Side-chain replacements in a minibinder against a phytanoyl-CoA dioxygenase family protein

The target, a phytanoyl-CoA dioxygenase family protein (possibly one domain of it): MRPTEQQIKHFHTFGYVVFRQLFNAAEIKRITDEFETVIQTVGGGDQHDGSNRTLIVPTIDHNKYLCTLLDDPRIVGITSAILGSDFNYASGDGNYYSGDTGWHVDGRYPKLFAIKIAFYLDPVTRDTGCLRVIPGSHHPQSPWQQKDMQPSQAEETWGVAPSEVPGQMPLETRPGDLAIFYHDLLHASFGGSRRRRMFTMNMVKHGKTQGDLDRIDNYLKYHCPVAHGFKIGGMYTDLMFDTADDARLKHLTQLQERHALVHPDDTRPRVL

The starting binder: MTEEDLDKLIEFLDQASESEDEEEKEALEYIMYLKIQAKIILNSAKDSGFSEDKIEKFFDFFFKFFYKRIEKILK

A model of the two together, with the target as the first chain:
């Protein structure tokens, strides 16, 4: 699958794009059922009623069916159109969310171009914790990237609740929709005390120079399972590798090798 | 403001791309980017009940970046 030229232009202009009903009802039901299995086994098995957040890193890596999302022509096609066919899968988180997440970007250090794909498994609106973005805030020259213009400081700076900062747009979604955005895009969620199931897949451009590899190493310092406190002996689970064909391995190898250098104390030897 | 509204704003960028002068093209693109940001901010601010004084405060910041960037482009 290939995004339209308009979808690509929208993505680079505003820092995000939403694909509506990319997955049909049967597909998203299967994805949701498998997500629940992961939460029940890896997430401690507790019943989730939206009273507290459960976080798992990684998520799809723990489930044979969900691993196939990295093989899916829709995911691969969209990601390849943005990052090139040699993109890296850079793990992701799985959530039963509770409460708000304030305005932020996914890292403010030198890194290669990175995007996030978000699967919302429950319907979300502006009043129930949908993703909110500030369109265009991902550009390095954006006023929103200035220290004095941080929307997380809106109450102190402008006397405005962070949920009311001007320039924002709520991205209301239904299961089967995908939101895809730059890591550098300002995003948040508010009004979300209910149960909200969602998971992500992060994708990072392939590194070709030593400078690129240094930026990947910076990324791995902060954005991998062990950096989130999940010691899994590498960047990915054994299951993610053991079920991989050559095409999927192409998306795993570079970050697995760099992870072993950055986190030598959480590394199992692998023959790739 | 809807996704369709945002797509219509992209047309301003197309106008900038029609220039044959490379310095003019870059300046026009940045002006259109700021125009798009201003339209999004104004729409959102009206929905949130922002006073004109608060809106002007946001745009004072844009004027600082506008001058700096345009001077660099036209150097």
């Amino acid at each position: 699958m290939r995004p339209t030229e308009q979808q690509i232009k929208h993505f680079h202009t505003f820092g995000y794009v939403v694909f509506r009903q990319l997955f049909n009802a049967a597909e998203i039901k299967r994805i949701t059922d498998e997500f629940e299995t992961v939460i029940q086994t890896v997430g401690g098995g507790d019943q989730h009623d939206g009273s507290n957040r459960t976080l798992i890193v990684p998520t799809i890596d723990h489930n044979k069916y969900l691993c196939t999302l990295l093989d899916d022509p829709r995911i691969v096609g969209i990601t390849s159109a943005i990052l090139g066919s040699d993109f890296n899968y850079a793990s992701g988180d799985g959530n039963y969310y509770s409460g708000d997440t304030g305005w932020h970007v996914d890292g403010r250090y030198p890194k290669l171009f990175a995007i996030k794909i978000a699967f919302y498994l429950d319907p979300v609106t502006r009043d129930t914790g949908c993703l909110r973005v500030i369109p265009g805030s991902h550009h390095p020259q954006s006023p929103w990237q200035q220290k004095d213009m941080q929307p997380s400081q809106a109450e102190e700076t402008w006397g405005v609740a962070p949920s009311e900062v001007p320039g924002q747009m709520p991205l209301e979604t239904r299961p089967g929709d995908l939101a895809i955005f730059y890591h550098d895009l300002l995003h948040a969620s508010f009004g979300g005390s209910r149960r909200r199931r969602m998971f992500t897949m992060n994708m990072v451009k392939h590194g070709k120079t030593q400078g690129d590899l240094d930026r990947i190493d910076n990324y791995l310092k902060y954005h991998c399972p062990v950096a989130h406190g999940f010691k899994i002996g590498g960047m990915y689970t054994d299951l993610m590798f053991d079920t991989a064909d050559d095409a999927r391995l192409k998306h795993l190898t570079q970050l697995q090798e760099r992870h072993a250098l950055v986190h030598p104390d959480d590394t199992r030897p692998r023959v790739l | 403001m809807t996704e369709e509204d945002l797509d219509k704003l992209i047309e301003f960028l197309d106008q900038a791309s029609e220039s044959e002068d490379e310095e003019e093209k870059e300046a026009l693109e940045y002006i259109m980017y700021l125009k798009i940001q201003a339209k999004i901010i104004l729409n959102s601010a009206k929905d949130s009940g922002f006073s004109e004084d608060k809106i002007e405060k946001f745009f004072d910041f844009f004027f600082k970046f506008f001058y700096k960037r345009i001077e660099k482009i036209l150097k």

All structures and binding outcomes here were computed, and none was measured.

1. I41->V in the binder was expected to lower affinity for the target. I41, on the second helix, had rested against the target's W144 and P166, whereas valine kept only P166. Valine is a carbon shorter, so it probably lacked the reach to cover both rings. The starting design remained the running best.

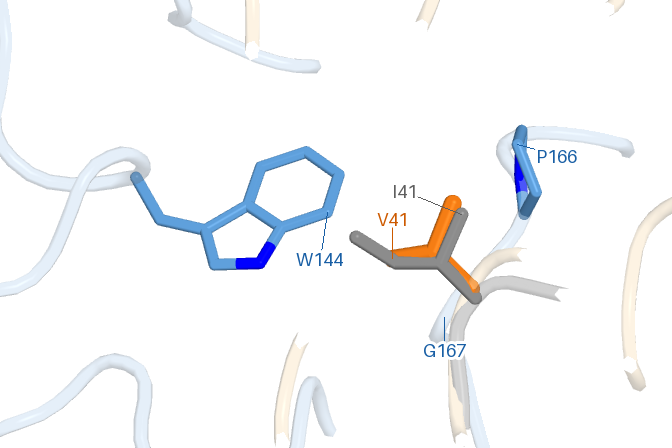
Binder I41->V beside the target's W144, P166 and G167, with the old side chain gray, the new one orange and target residues blue. Dashes in these pictures mark polar contacts in a single prediction; the discussion ignores those that don't recur across predictions.

2. Predicted binding strength for the E3->I mutant seemed far lower than for the running best. E3, on the first helix, had hydrogen bonded to the target's H10 and Y16 and leaned on Y16 and M169. Isoleucine cannot make those bonds, which may have mattered in this particular sequence, but the mutant could not be placed reliably on the target, so the cause stayed uncertain.

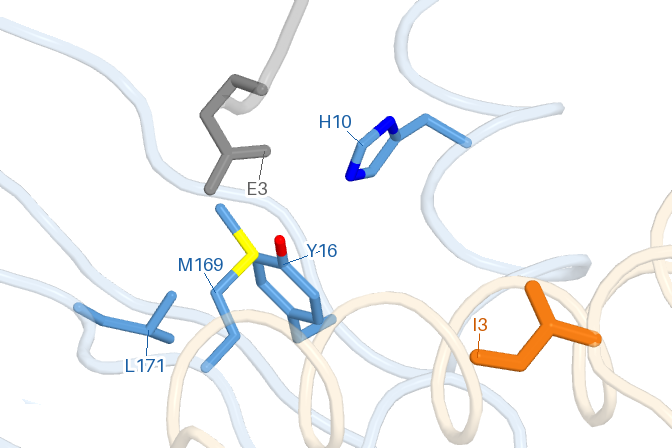
Binder E3->I, with the mutant laid onto the earlier design's pose, near the target's H10, Y16, M169 and L171.

3. The F62->L mutant's modelled engagement with the target likely faded sharply. F62, on the third helix, had lain against the target's P143, a favorable pairing of aromatic and proline rings. The prediction again settled on no dependable arrangement, so it could not show what leucine did there. The starting design was kept.

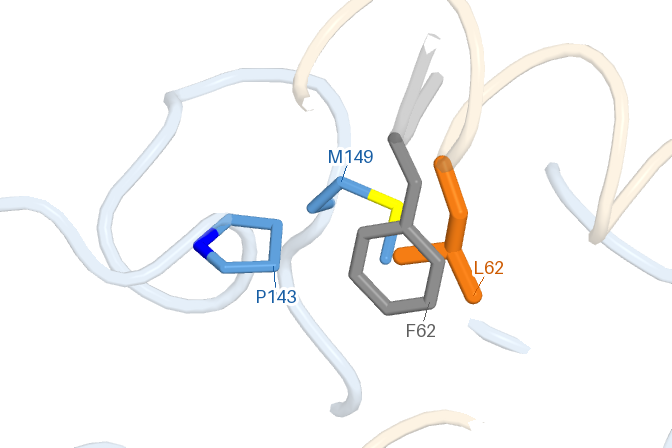
Binder F62->L beside the target's P143 and M149.

4. M32->F/F50->L/F61->T in the binder was expected to raise affinity for the target. F61, on the third helix, had only grazed the target's M149, while the smaller threonine fitted against D148, M149 and W158 and hydrogen bonded to W158. In the loop before that helix, L50 kept the phenylalanine's contacts with the target's V160 and P166 and added E164. Binder K54 gained a hydrogen bond to the target's G159 backbone, and position 32, on the second helix, had no lasting contact before or after. A closer fit around W158 was a plausible explanation, though no single replacement could be credited. This became the running best.

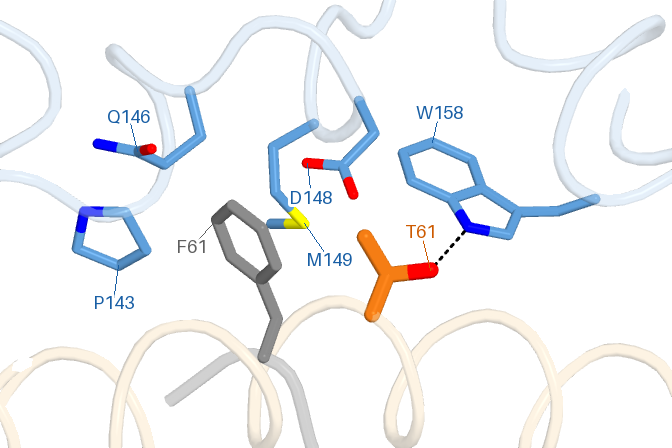
Binder F61->T among the target's P143, Q146, D148, M149 and W158.

5. Computed binding strength for the E29->F mutant seemed about level with the running best. E29, on the second helix, had made no consistent contact, and phenylalanine only brushed the target's H139. Elsewhere, binder K64 formed a salt bridge with the target's D148, and binder F65 reached D148 and M149, with no evident benefit. Position 29 appeared too peripheral for a large ring to help, and the replacement was not kept.

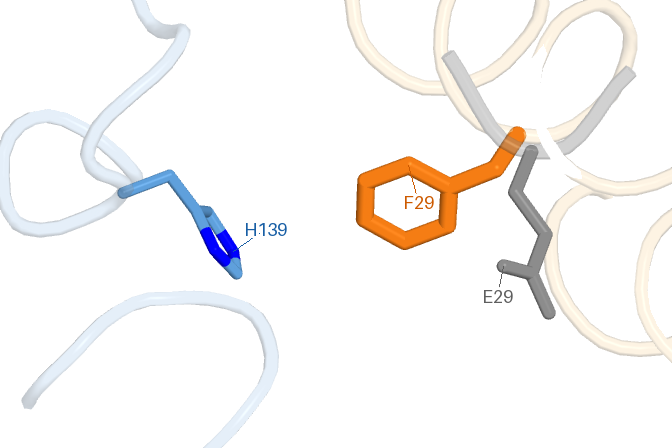
Binder E29->F next to the target's H139.

6. The E3->V/I10->L mutant's predicted engagement with the target likely remained steady. Both positions, on the first helix, came away from the target: E3 had bonded to its H10 and Y16, and I10 had touched its K9, T13 and F14. Binder L6 also let go of the target's H10, F14 and Y16. Meanwhile, binder F62 reached the target's W144 and the K64 salt bridge to D148 appeared. Either those gains compensated or the first helix had been contributing little. The running best was unchanged.

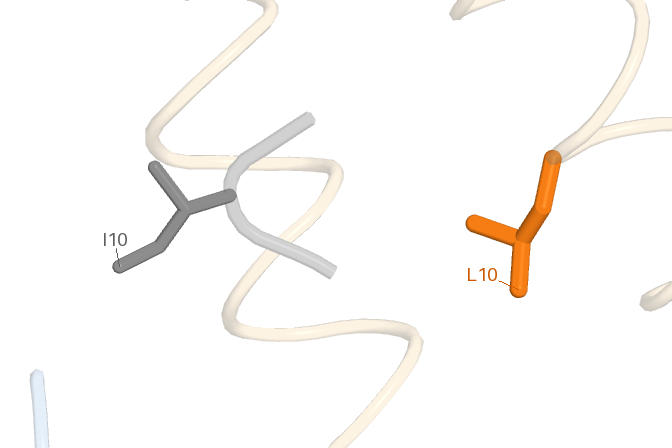
Binder I10->L, with the old binder laid onto the new pose and no target residue close enough to draw.

7. L50->T in the binder was expected to lower affinity for the target. Leucine had nestled against the target's V160, E164 and P166; threonine lost P166 and only skimmed the other two. New contacts elsewhere, including binder I41 with the target's P166 and the K64 salt bridge, did not rescue it. This largely nonpolar patch apparently suited a longer, greasier side chain, and L50 stayed.

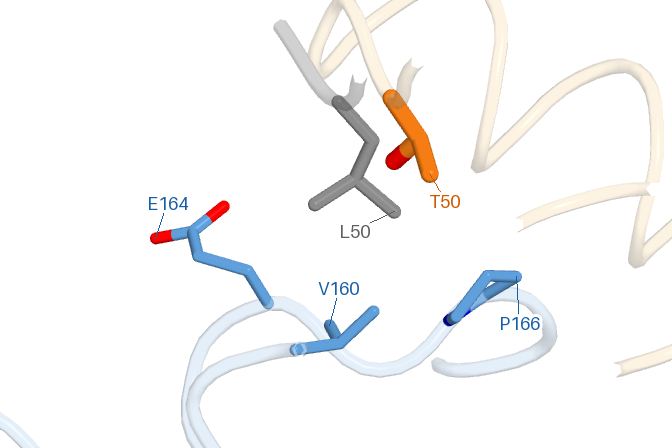
Binder L50->T beside the target's V160, E164 and P166.

8. Predicted binding strength for the E3->I/E18->K mutant seemed higher than for the running best. I3 gave up the glutamate's bonds to the target's H10 and Y16, binder L6 lost its contacts too, and position 18 stayed off the interface. As in mutant 6, binder F62 picked up the target's W144 and K64 paired with D148, so these contacts did not explain the improvement. The pair made the binder less negative, which might have helped. E3->I had fared very badly in mutant 2, so its effect evidently depended on the surrounding sequence. Both replacements entered the running best.

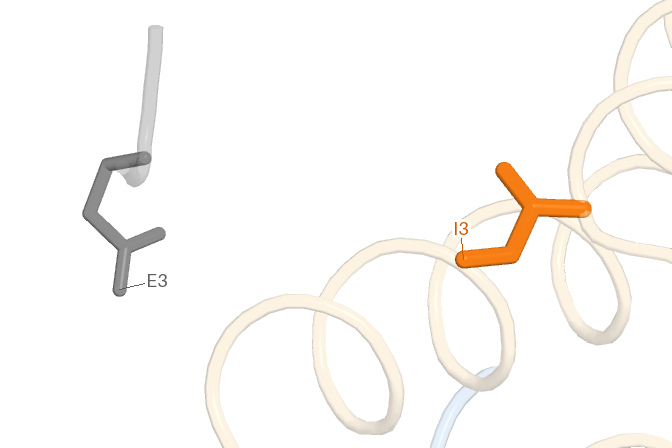
Binder E3->I, with the old binder laid onto the new pose and no target residue near enough to show.

9. The K57->R/T61->V mutant's computed engagement with the target likely held steady. On the third helix, arginine grazed the target's W158, as lysine had, along with G159. Valine resembles threonine in shape but has no hydroxyl: it stayed against W158 but lost the hydrogen bond and the contacts with D148 and M149. Binder K54 also lost the target's G159, while binder Y30 gained H139 and the Q141 backbone, and I41 gained W144. The threonine's bond therefore looked dispensable, or at least compensable. Neither replacement was kept.

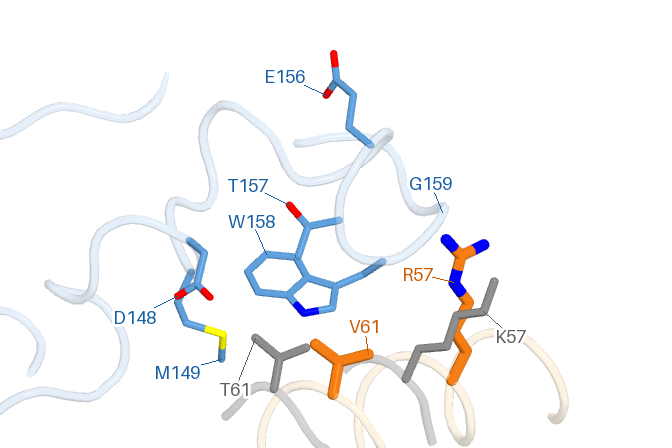
Binder T61->V and K57->R near the target's D148, M149, E156, T157, W158 and G159.

10. F62->Y in the binder was expected to leave affinity for the target intact. Tyrosine lay against the target's P143, W144 and M149 just as phenylalanine had, and binder Y30 gained a hydrogen bond to the Q141 backbone. The added hydroxyl found no partner and seemed merely tolerated, so the running best retained F62.

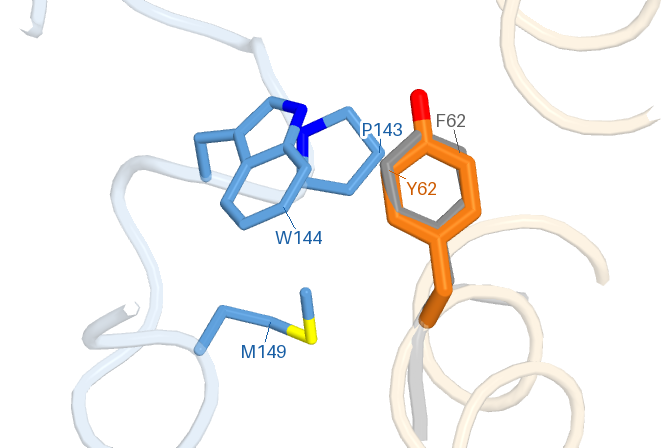
Binder F62->Y beside the target's P143, W144 and M149.

11. Modelled binding strength for the Y30->H/I36->L/L50->F mutant seemed far lower than for the running best. Locally, little changed. On the second helix, H30 still met the target's Q141, and L36 kept F14 and added T13; in the loop, F50 kept V160 and P166 and added E164. However, the unchanged binder Y33 lost its hydrogen bonds to the target's G136 backbone and S142, while binder Q37 gained one to W144. The second helix may have sat less well, but the blame could not be assigned to one replacement. All were dropped.

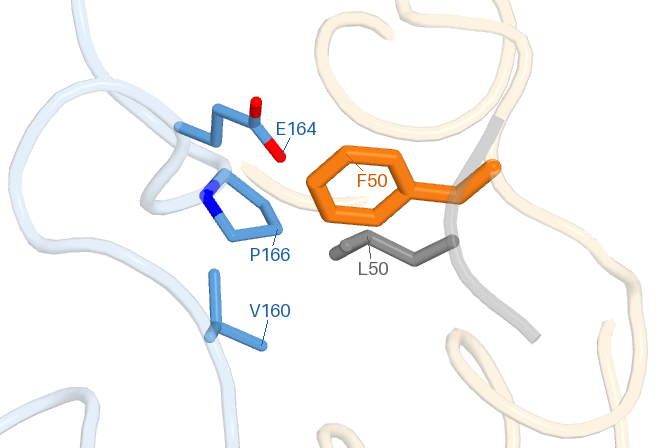
Binder L50->F beside the target's V160, E164 and P166.

12. The F62->L mutant's predicted engagement with the target likely intensified. Leucine kept only P143 of the target's P143, W144 and M149. Binder I41 now reached W144, and Y30 settled against the target's H139 and bonded to the Q141 backbone, while the bond from Y33 to S142 and the K64 salt bridge disappeared. A smaller side chain may have let the second helix seat better, though mutant 9 had shown the same gains without improving. The same replacement had done very badly in mutant 3, so any benefit depended on the replacements accumulated since. This became the running best.

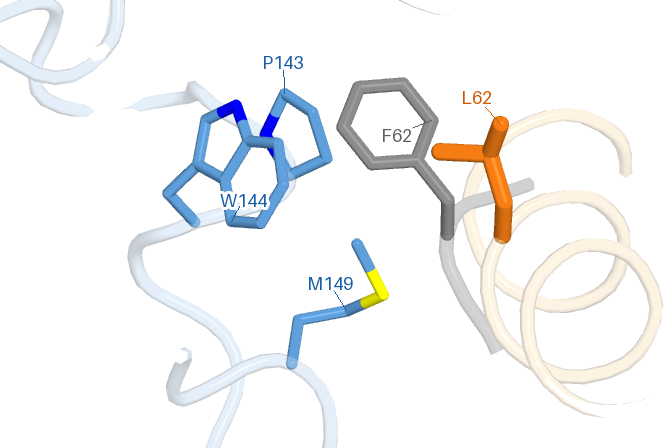
Binder F62->L with the target's P143, W144 and M149.

13. Y33->V/I41->V in the binder was expected to lower affinity for the target greatly. V33 still touched the target's H139 and S142 and added Q141, but it lost G136, having no hydroxyl to bond to that backbone. V41 only skimmed the target's W144, P166 and G167, where isoleucine had sat firmly on W144. Binder Y30 also lost H139 and its Q141 bond. Shortening both side chains probably loosened the second helix, and the pair was discarded.

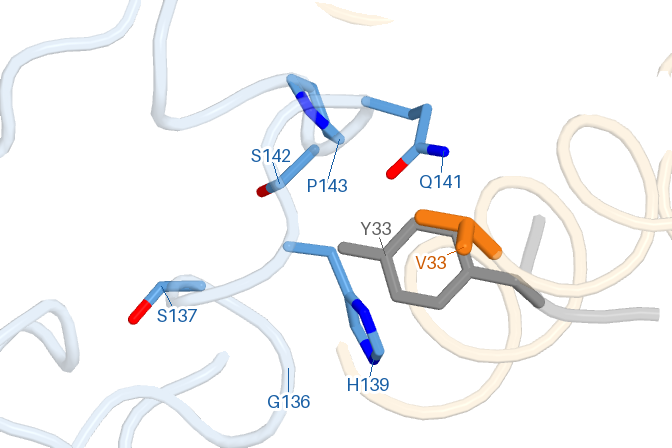
Binder Y33->V near the target's G136, S137, H139, Q141, S142 and P143.

14. Computed binding strength for the F58->I/F65->Y mutant seemed far below that of the running best. On the third helix, F58 had spanned the target's W144, M149, W158 and P166, whereas isoleucine reached only the last two. F65 had covered the target's S142, P143 and Q146, but tyrosine just brushed Q146. Binder Y30 and Y33 lost their backbone hydrogen bonds as well. The hydrophobic cluster plausibly needed a broad ring at 58, although the hydroxyl at 65 could also have been responsible. Both phenylalanines stayed.

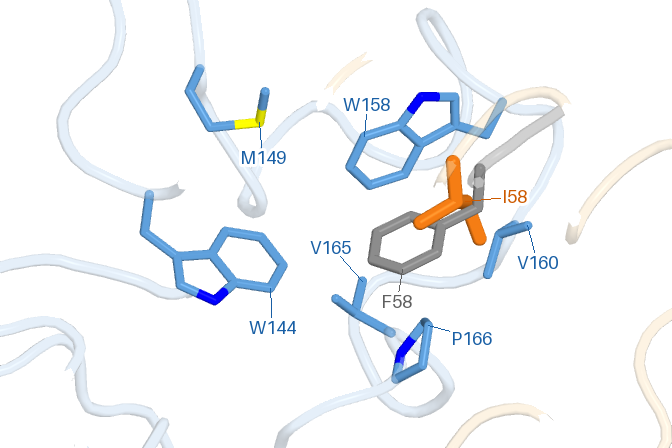
Binder F58->I among the target's W144, M149, W158, V160, V165 and P166.

15. The E29->F/I41->V mutant's modelled engagement with the target likely faded sharply. Position 29 made no lasting contact either way, V41 again traded a firm hold on the target's W144 for glancing contacts, and binder Y30 lost the target's H139. In earlier backgrounds, E29->F alone had been neutral and I41->V alone harmful, making valine the likelier cause. The running best stood.

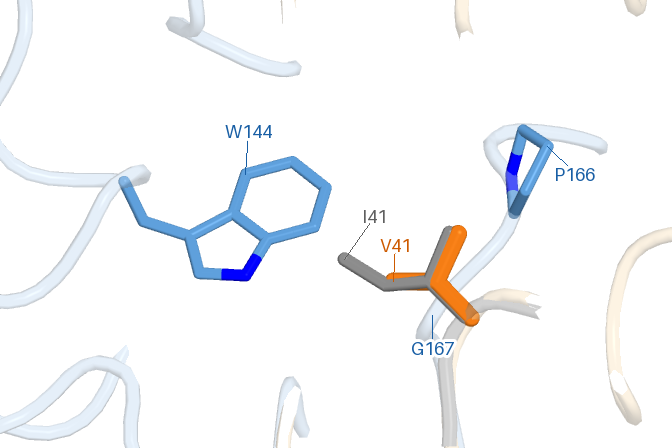
Binder I41->V beside the target's W144, P166 and G167.

16. L9->M/E29->F/Y67->D in the binder was expected to lower affinity for the target greatly. These positions, one on each helix, had no consistent target contact before or after. Binder L6 regained the target's H10, F14 and M169, while Y30 lost H139 and F65 lost S142, shifts that hardly explained so large a drop. Aspartate favors helices poorly and might have disturbed the binder's own fold, but that was untested. The mutant was set aside.

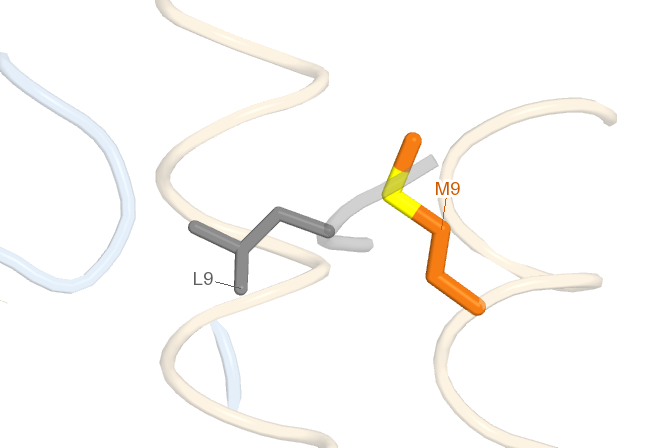
Binder L9->M, with the old binder laid onto the new pose and no target residue within drawing range.

The best design overall was mutant 12, carrying E3->I/E18->K/M32->F/F50->L/F61->T/F62->L. It was predicted to bind far better than the start, with a confidently modelled interface.

Its sequence: MTIEDLDKLIEFLDQASKSEDEEEKEALEYIFYLKIQAKIILNSAKDSGLSEDKIEKFFDTLFKFFYKRIEKILK

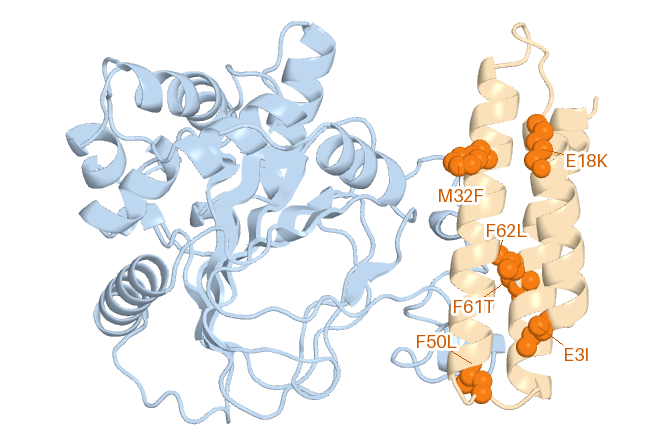
The whole final complex, with the target pale blue, the binder pale orange and side chains that differ from the start as orange spheres.

The predictions favored a binder that held this target with its second and third helices and the loop between them; the first helix ended with no steady contacts. Against the target's W144, M149, W158, V160 and P166, they favored well-fitted hydrophobic side chains: isoleucine at binder position 41, leucine at 50 and phenylalanine at 58. Binder I36 and I40 covered the target's F14, while L62 and F65 covered P143. Position 61 accepted a small branched residue, threonine or valine, beside W158.

Polar anchoring came largely through the target's loop backbone: binder Y30 to Q141, Y33 to G136, Q37 to P135, S44 to G167 and K54 to G159. Every mutant that lost the Y33 bond to G136 was predicted to be much weaker, though each carried several replacements.

The predictions argued against valine at 41 and threonine at 50 and, less directly, against shrinking Y33 or F58. They showed no clear reward for a ring at 29, a hydroxyl at 62 or a salt bridge to the target's D148. They favored I3 and L62 only in later backgrounds, so neither should be assumed to help in another sequence.